User: Which surface does this nanobody cover on its target, a STAS/SEC14 domain-containing protein from a Betaproteobacteria bacterium?

Target sequence: MRYKFTMIHDCLRAELVGRESVDETQEFIRAVAAQAQKTRCPRILVWVRRSRPIFKVEQYRISEYFKQLAANREVRVALLADSEEVRAAHEYIEVLARQQGANVRAFREEPPALEWLKAPVLQSQEKR

Starting nanobody: EVQLVESGGGLVQAGGSLRLSCVASGIDLSGYEIAWYRQPPGNERDWVATIVDDFPLYADSVKGRFTVSRDNAKNTLYLQMNSLEPEDTATYYCWDDDSEIWGQGTLVTVSS

Backbone model:
Amino acid sequence: MRYKFTMIHDCLRAELVGRESVDETQEFIRAVAAQAQKTRCPRILVWVRRSRPIFKVEQYRISEYFKQLAANREVRVALLADSEEVRAAHEYIEVLARQQGANVRAFREEPPALEWLKAPVLQSQEKR
Amino acid sequence: EVQLVESGGGLVQAGGSLRLSCVASGIDLSGYEIAWYRQPPGNERDWVATIVDDFPLYADSVKGRFTVSRDNAKNTLYLQMNSLEPEDTATYYCWDDDSEIWGQGTLVTVSS
């Protein structure tokens, strides 16, 4: 497993390559959270490449991360994949995120993902 | 011990339907994710469908034509295949990621 971070148009782009395990997934998520905090960037694009699908997402405690994201609603995470299985796992993550109030969405292509990440955030109106 | 046994394969005309079954033993399917894969002749195994916590997921090539479902009372996973095309010809397998166990496979042949 390897990953890298790039800042592109005020978005943090996190590329993940060769992820095979639950432990590697948890390491990556912690690295993304640390980098997002360091850069103070609320617009996160995750690109998962050549990685094994993990459909049983609670194995890496996804609900704990959803709670953090729900508490900080300006943060948005867009998910991209290069395989059907991983994209399907991301679609399931999107369903779970919506149920828990976390701003996580699955995309097929990068341009729509970036468009969504850059859209205005309406924090004060959501608390009404 | 964990075992997965597929059945329901056979020869069918294009446009027809088949229902595949995967009977599990040694695990309780209600708490597990089981996937359908297929291996076309001379090709690698491709993902087809998965059901996770009653949420179905499909490959684009089968979406709208195939339906995955589970009967917990029978500890059985189903794949309903409608509007079959010759490209659906393959050996179909069920897979349990936790135990890393494949079934023996069931052959589906779709003739034009």

Expert: It covers the target's loop from Arg52 to Lys56, a helical stretch from Glu84 to Val95, and nearby Gln59 and Arg108. Numbering is sequential along each chain, with no antibody scheme. All structures and outcomes here are computational predictions from modelled interfaces, not measurements.

User: What does Tyr32Glu + Thr50Val + Asp97Asn do to the binder?

Expert: It ranks better and becomes the incumbent. In CDR3, Asn97 replaces a salt bridge to target Arg52 with hydrogen bonds. In CDR2, Val50 rests against target Phe55 as threonine does, while CDR1 position 32 only grazes target Lys56 either way. This round cannot separate their contributions.

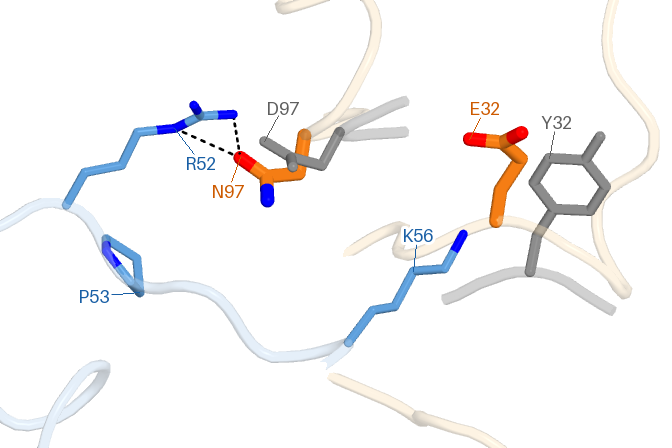
Asp97Asn and Tyr32Glu near target Arg52, Pro53 and Lys56, with old side chains gray, new ones orange and target residues blue. These views use one predicted model apiece and draw its polar contacts as dashes; the text follows the consensus of the predictions, so the two can differ.

User: And Val50Gly + Phe55Asp?

Expert: Predicted affinity falls sharply, and no reliable pose emerges. Val50 contacts the target's Phe55, while the binder's own Phe55, in CDR2, lies against target Tyr92 and Val95. Stripping both of nonpolar surface probably undermines the interface.

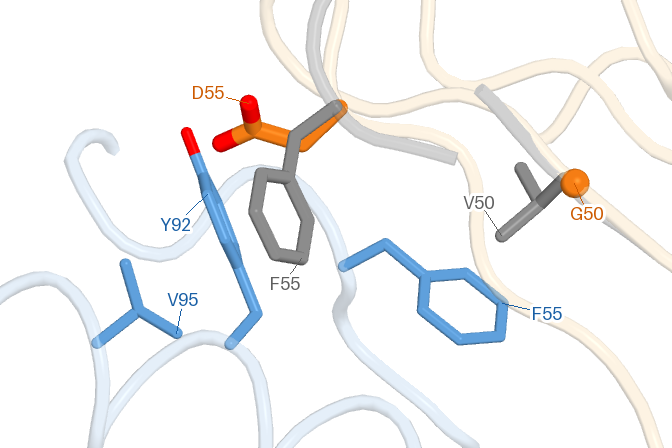
Phe55Asp and Val50Gly, laid onto the earlier pose, with target Phe55, Tyr92 and Val95.

User: What about Glu33Arg?

Expert: This is expected to be a much weaker binder. Glu33, in CDR1, lies against target Phe55 and Lys56 and hydrogen-bonds to their backbone. With arginine the model finds no convincing pose, perhaps because a long, positive side chain fits poorly beside the lysine.

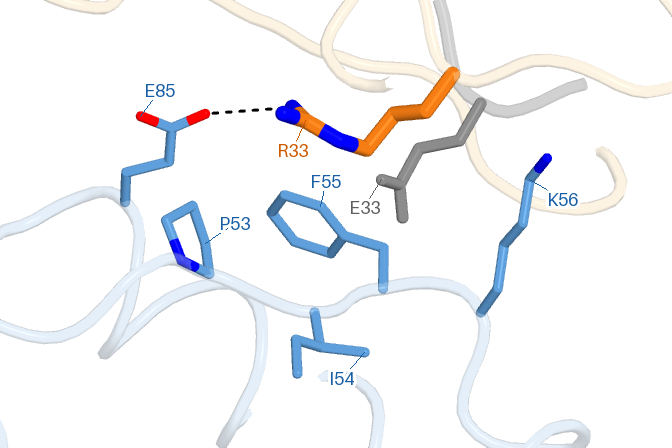
Glu33Arg beside target Ile54, Phe55 and Lys56.

User: How does Asp53Ile fare?

Expert: It underperforms in silico. Asp53, in CDR2, hydrogen-bonds to target Tyr92, whereas isoleucine cannot and merely brushes target Glu58. Framework Asp60 also loses its salt bridge to target Arg87.

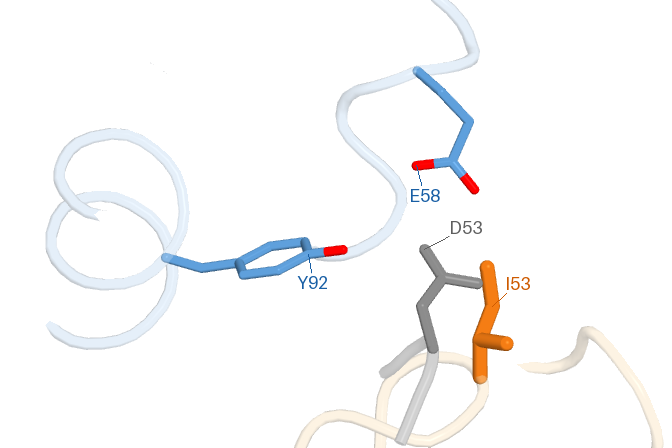
Asp53Ile with target Glu58 and Tyr92.

User: What happens with Val52Leu + Leu57Ile?

Expert: The pair ranks far worse. Both CDR2 residues sit against target Phe55 and Tyr92, with Val52 also reaching Lys56 and Leu57 reaching Ala88. The replacements remain hydrophobic yet yield no trustworthy pose, suggesting that shape matters at one or both sites.

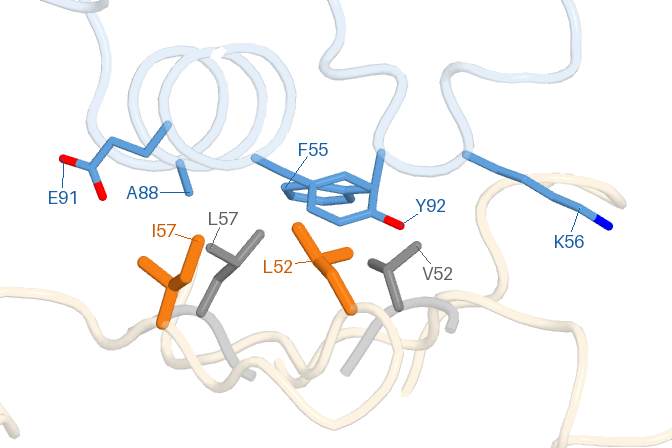
Leu57Ile and Val52Leu among target Phe55, Lys56, Ala88 and Tyr92.

User: And Val50Phe?

Expert: Predicted affinity drops steeply. The new ring still meets target Phe55, but framework Trp47 loses contact with that residue. The space is probably too small for an aromatic.

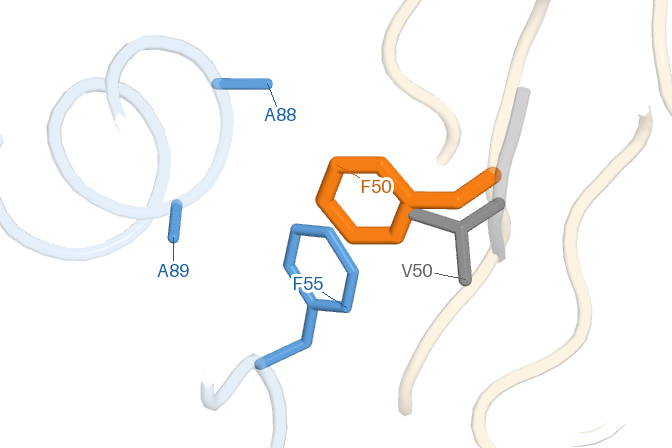
Val50Phe near target Phe55, Ala88 and Ala89.

User: What of Asp53Phe + Ala59Tyr + Glu100His?

Expert: It underperforms badly in silico and cannot be placed with confidence. Phenylalanine cannot make Asp53's hydrogen bond to target Tyr92. Ala59 in CDR2 and Glu100 in CDR3 only skim target Glu84 and Arg52, respectively. Any of the new rings could be responsible.

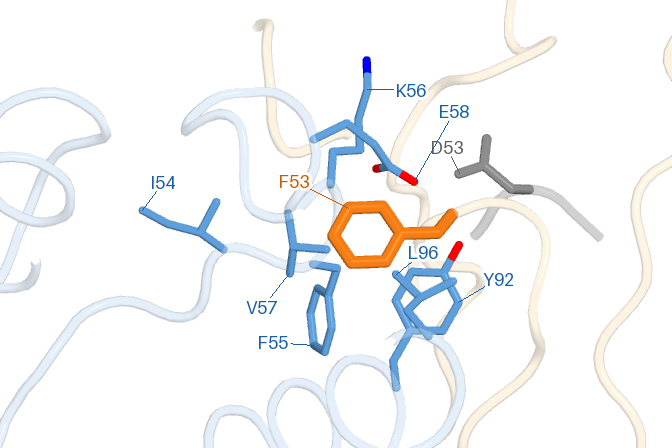
Asp53Phe, laid onto the earlier pose, near target Lys56, Glu58 and Tyr92.

User: What does Val50Thr do?

Expert: This reversion ranks worse. Both residues touch target Phe55 and are similar in size, so valine's methyl presumably suits the ring better than threonine's hydroxyl. That suggests Thr50Val contributes to the first round's gain.

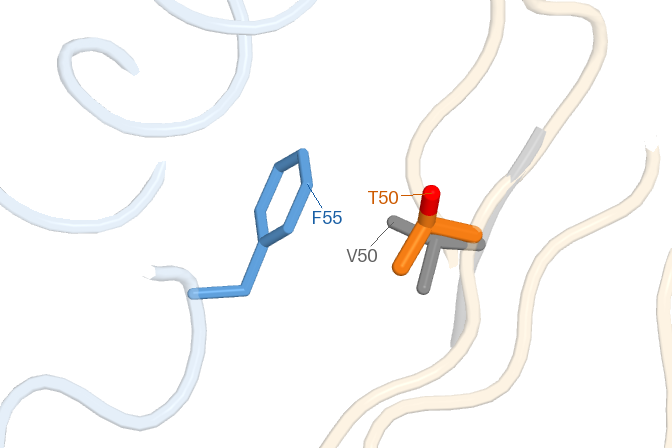
Val50Thr against target Phe55.

User: How about Phe55Tyr + Glu100Asp?

Expert: The design outperforms the incumbent in silico and replaces it. Binder Tyr55 keeps the aromatic contact with target Tyr92 and Val95, and position 100 stays on the fringe of target Arg52. These unchanged contacts do not explain the gain or show which substitution supplies it.

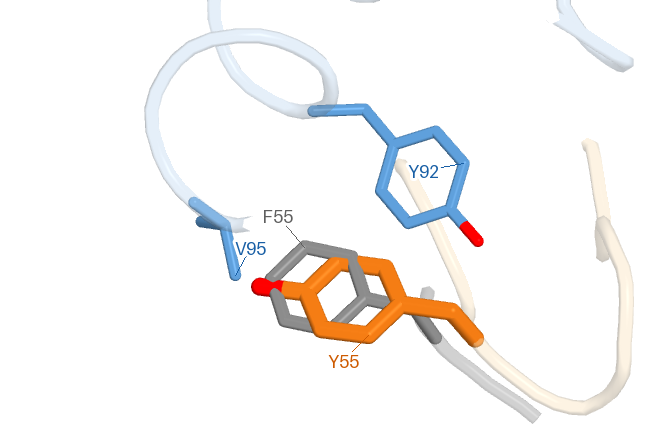
Phe55Tyr with target Tyr92 and Val95.

User: And Glu33Ala?

Expert: This is expected to be a much stronger binder, and it is the new incumbent. Alanine gives up glutamate's backbone hydrogen bonds and its contact with target Phe55, but still touches Lys56. Binder Asn97 now lies against target Phe55 and bonds to its backbone, at the cost of a hydrogen bond to Arg52, while Asp98 gains one to target Gln59. A small residue here seems to let CDR3 settle onto the loop, which also fits arginine's poor showing.

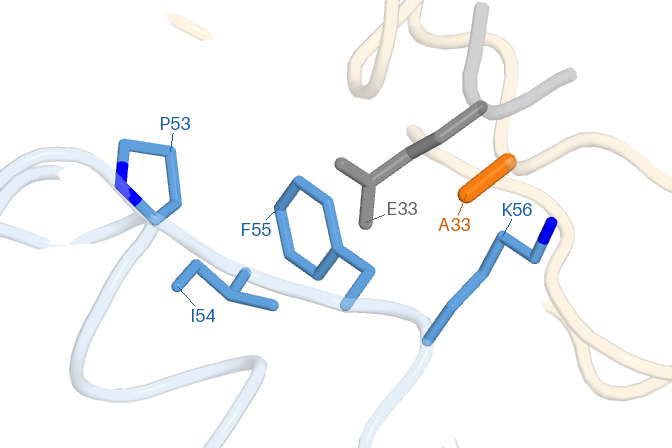
Glu33Ala beside target Pro53, Ile54, Phe55 and Lys56.

User: What about Gly31Trp + Asn97Trp + Asp98Tyr?

Expert: It ranks far worse, with no dependable pose. In the incumbent, Gly31 in CDR1 bonds through its backbone to target Lys56, Asn97 bonds to the loop's backbone, and Asp98 pairs with Lys56 and Gln59. Bulky aromatics probably disrupt this polar network.

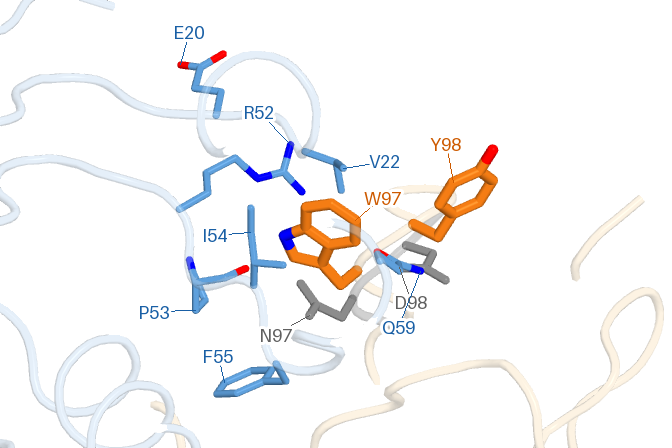
Asn97Trp and Asp98Tyr near target Arg52, Pro53, Phe55 and Gln59.

User: How does Tyr55Trp + Asn97Leu do?

Expert: Predicted affinity falls a long way. Trp55 still covers target Tyr92 and Val95. Leu97 touches target Pro53 and Phe55 but makes none of asparagine's hydrogen bonds. Binder Ala33 and Val52 also part from target Lys56, and Trp95 from Pro53. The lost bonds are a plausible cause, though tryptophan may share the blame.

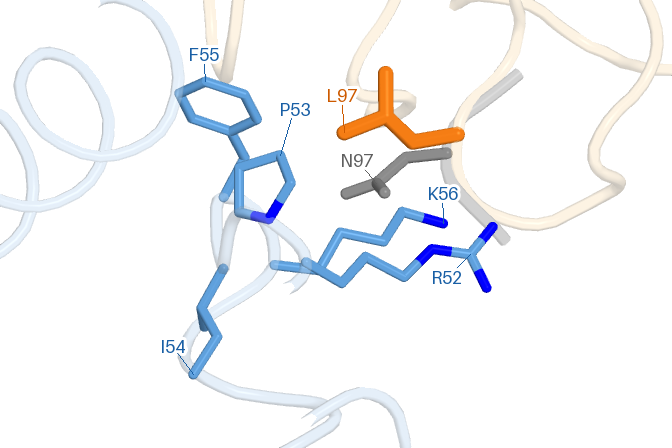
Asn97Leu along the target loop from Arg52 to Lys56.

User: And Asp53Ser + Leu57Ser?

Expert: That is expected to be a weaker binder. Ser53 loses the hydrogen bond to target Tyr92, and Ser57 scarcely reaches Ala88, where leucine covers both Ala88 and Tyr92. Framework Tyr37 also loses its bond to target Glu85. A new contact between Asn97 and target Ile54 apparently cannot compensate.

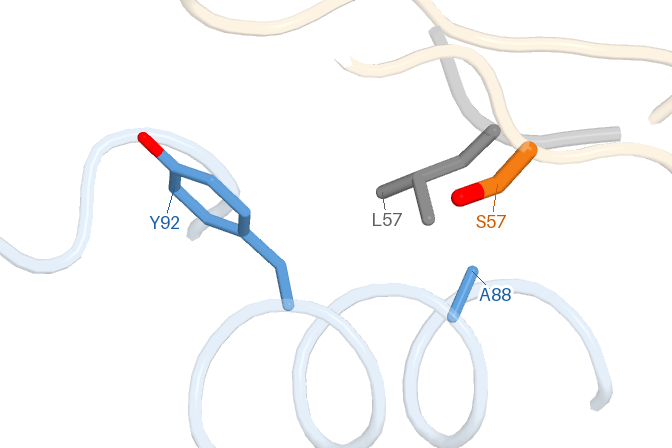
Leu57Ser with target Ala88 and Tyr92.

User: What happens with Val50Ile + Asp53Tyr?

Expert: The variant underperforms heavily in silico. Ile50 still meets target Phe55, while Tyr53 trades the bond to Tyr92 for contact with target Lys56 and a bond to Glu58. Binder Tyr37, Val52 and Trp95 each lose a contact, so the added bulk may shift the whole fit.

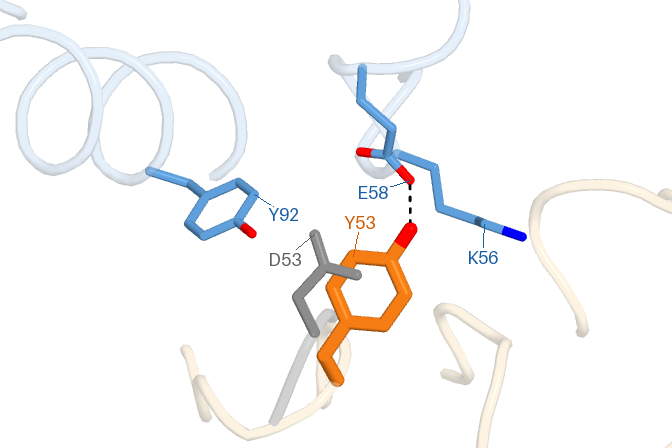
Asp53Tyr among target Lys56, Glu58 and Tyr92.

User: What about Gly31Arg + Asp98Glu?

Expert: It ranks about level, so the incumbent stays. Arg31 loses the backbone bond to target Lys56, and Glu98 keeps the bond to Gln59 but not the salt bridge to Lys56. Binder Asp53 pairs with that lysine instead, and Trp47 gains contact with target Phe55, which may offset the losses.

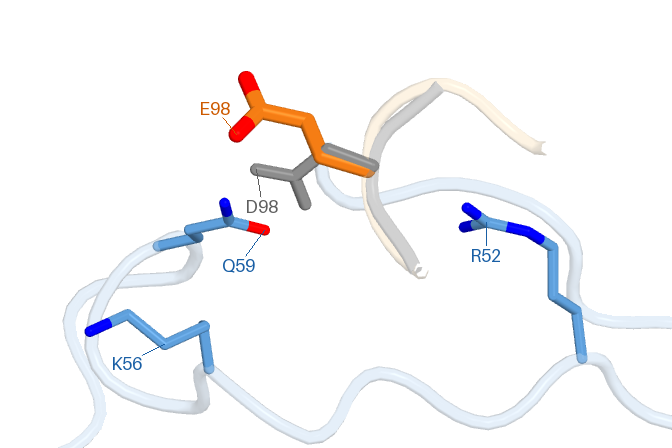
Asp98Glu with target Arg52, Lys56 and Gln59.

User: And Tyr55Leu?

Expert: Predicted affinity falls. Leucine touches target Tyr92 but no longer Val95, suggesting that a ring spans the pair better. Binder Asp53 gains contact with Tyr92, but Tyr37 loses its bond to target Glu85 and Val52 leaves Lys56.

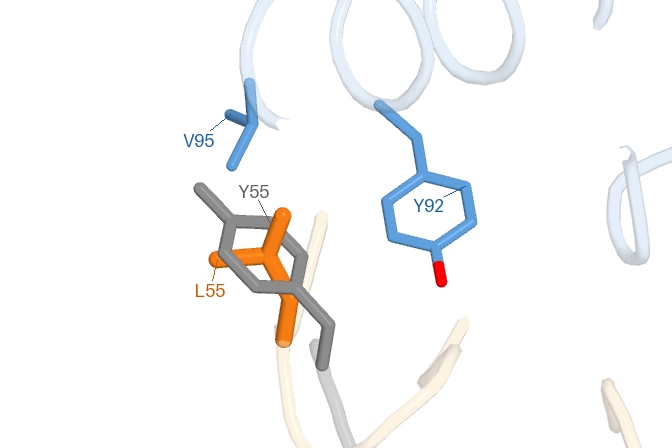
Tyr55Leu with target Tyr92 and Val95.

User: Which design is best overall?

Expert: The one carrying Tyr32Glu + Glu33Ala + Thr50Val + Phe55Tyr + Asp97Asn + Glu100Asp. It ranks far better than the start, and its predicted interface is confident.

Final nanobody: EVQLVESGGGLVQAGGSLRLSCVASGIDLSGEAIAWYRQPPGNERDWVAVIVDDYPLYADSVKGRFTVSRDNAKNTLYLQMNSLEPEDTATYYCWDNDSDIWGQGTLVTVSS

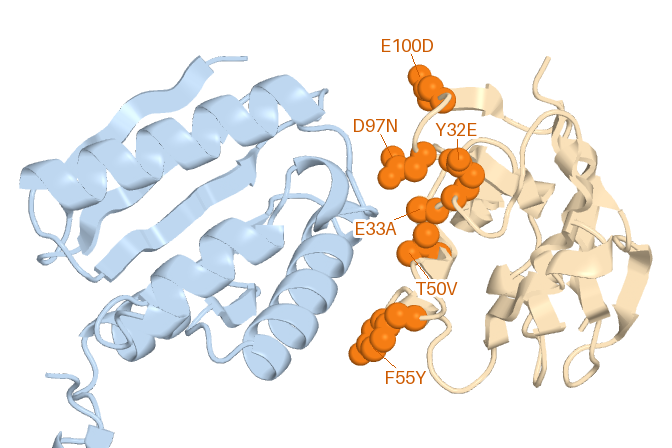
The whole final complex, with the target pale blue, the binder pale orange and side chains that differ from the start as orange spheres.

User: So what does this target want from a binder?

Expert: The predictions favor a close hydrophobic fit over target Phe55, Ala88, Tyr92 and Val95. On the binder, that means valine at 50, an aromatic such as tyrosine at 55, and probably Val52 and Leu57, though those two are only changed in combinations. Asp53 adds a hydrogen bond to Tyr92, and every variant replacing it ranks worse.

Along the target's loop, they favor a small residue at binder position 33, asparagine at 97 for backbone bonding, and an acidic residue at 98 near Lys56 and Gln59. Framework Tyr37, Trp47 and Asp60 and CDR3 Trp95 also make contacts, but are never varied.

They argue against long charged side chains at 33, polar or bulky ones at 50, and leucine at 55. Less certainly, since these substitutions come in groups, they also argue against shrinking Leu57 or putting large hydrophobic residues at 97 and 98.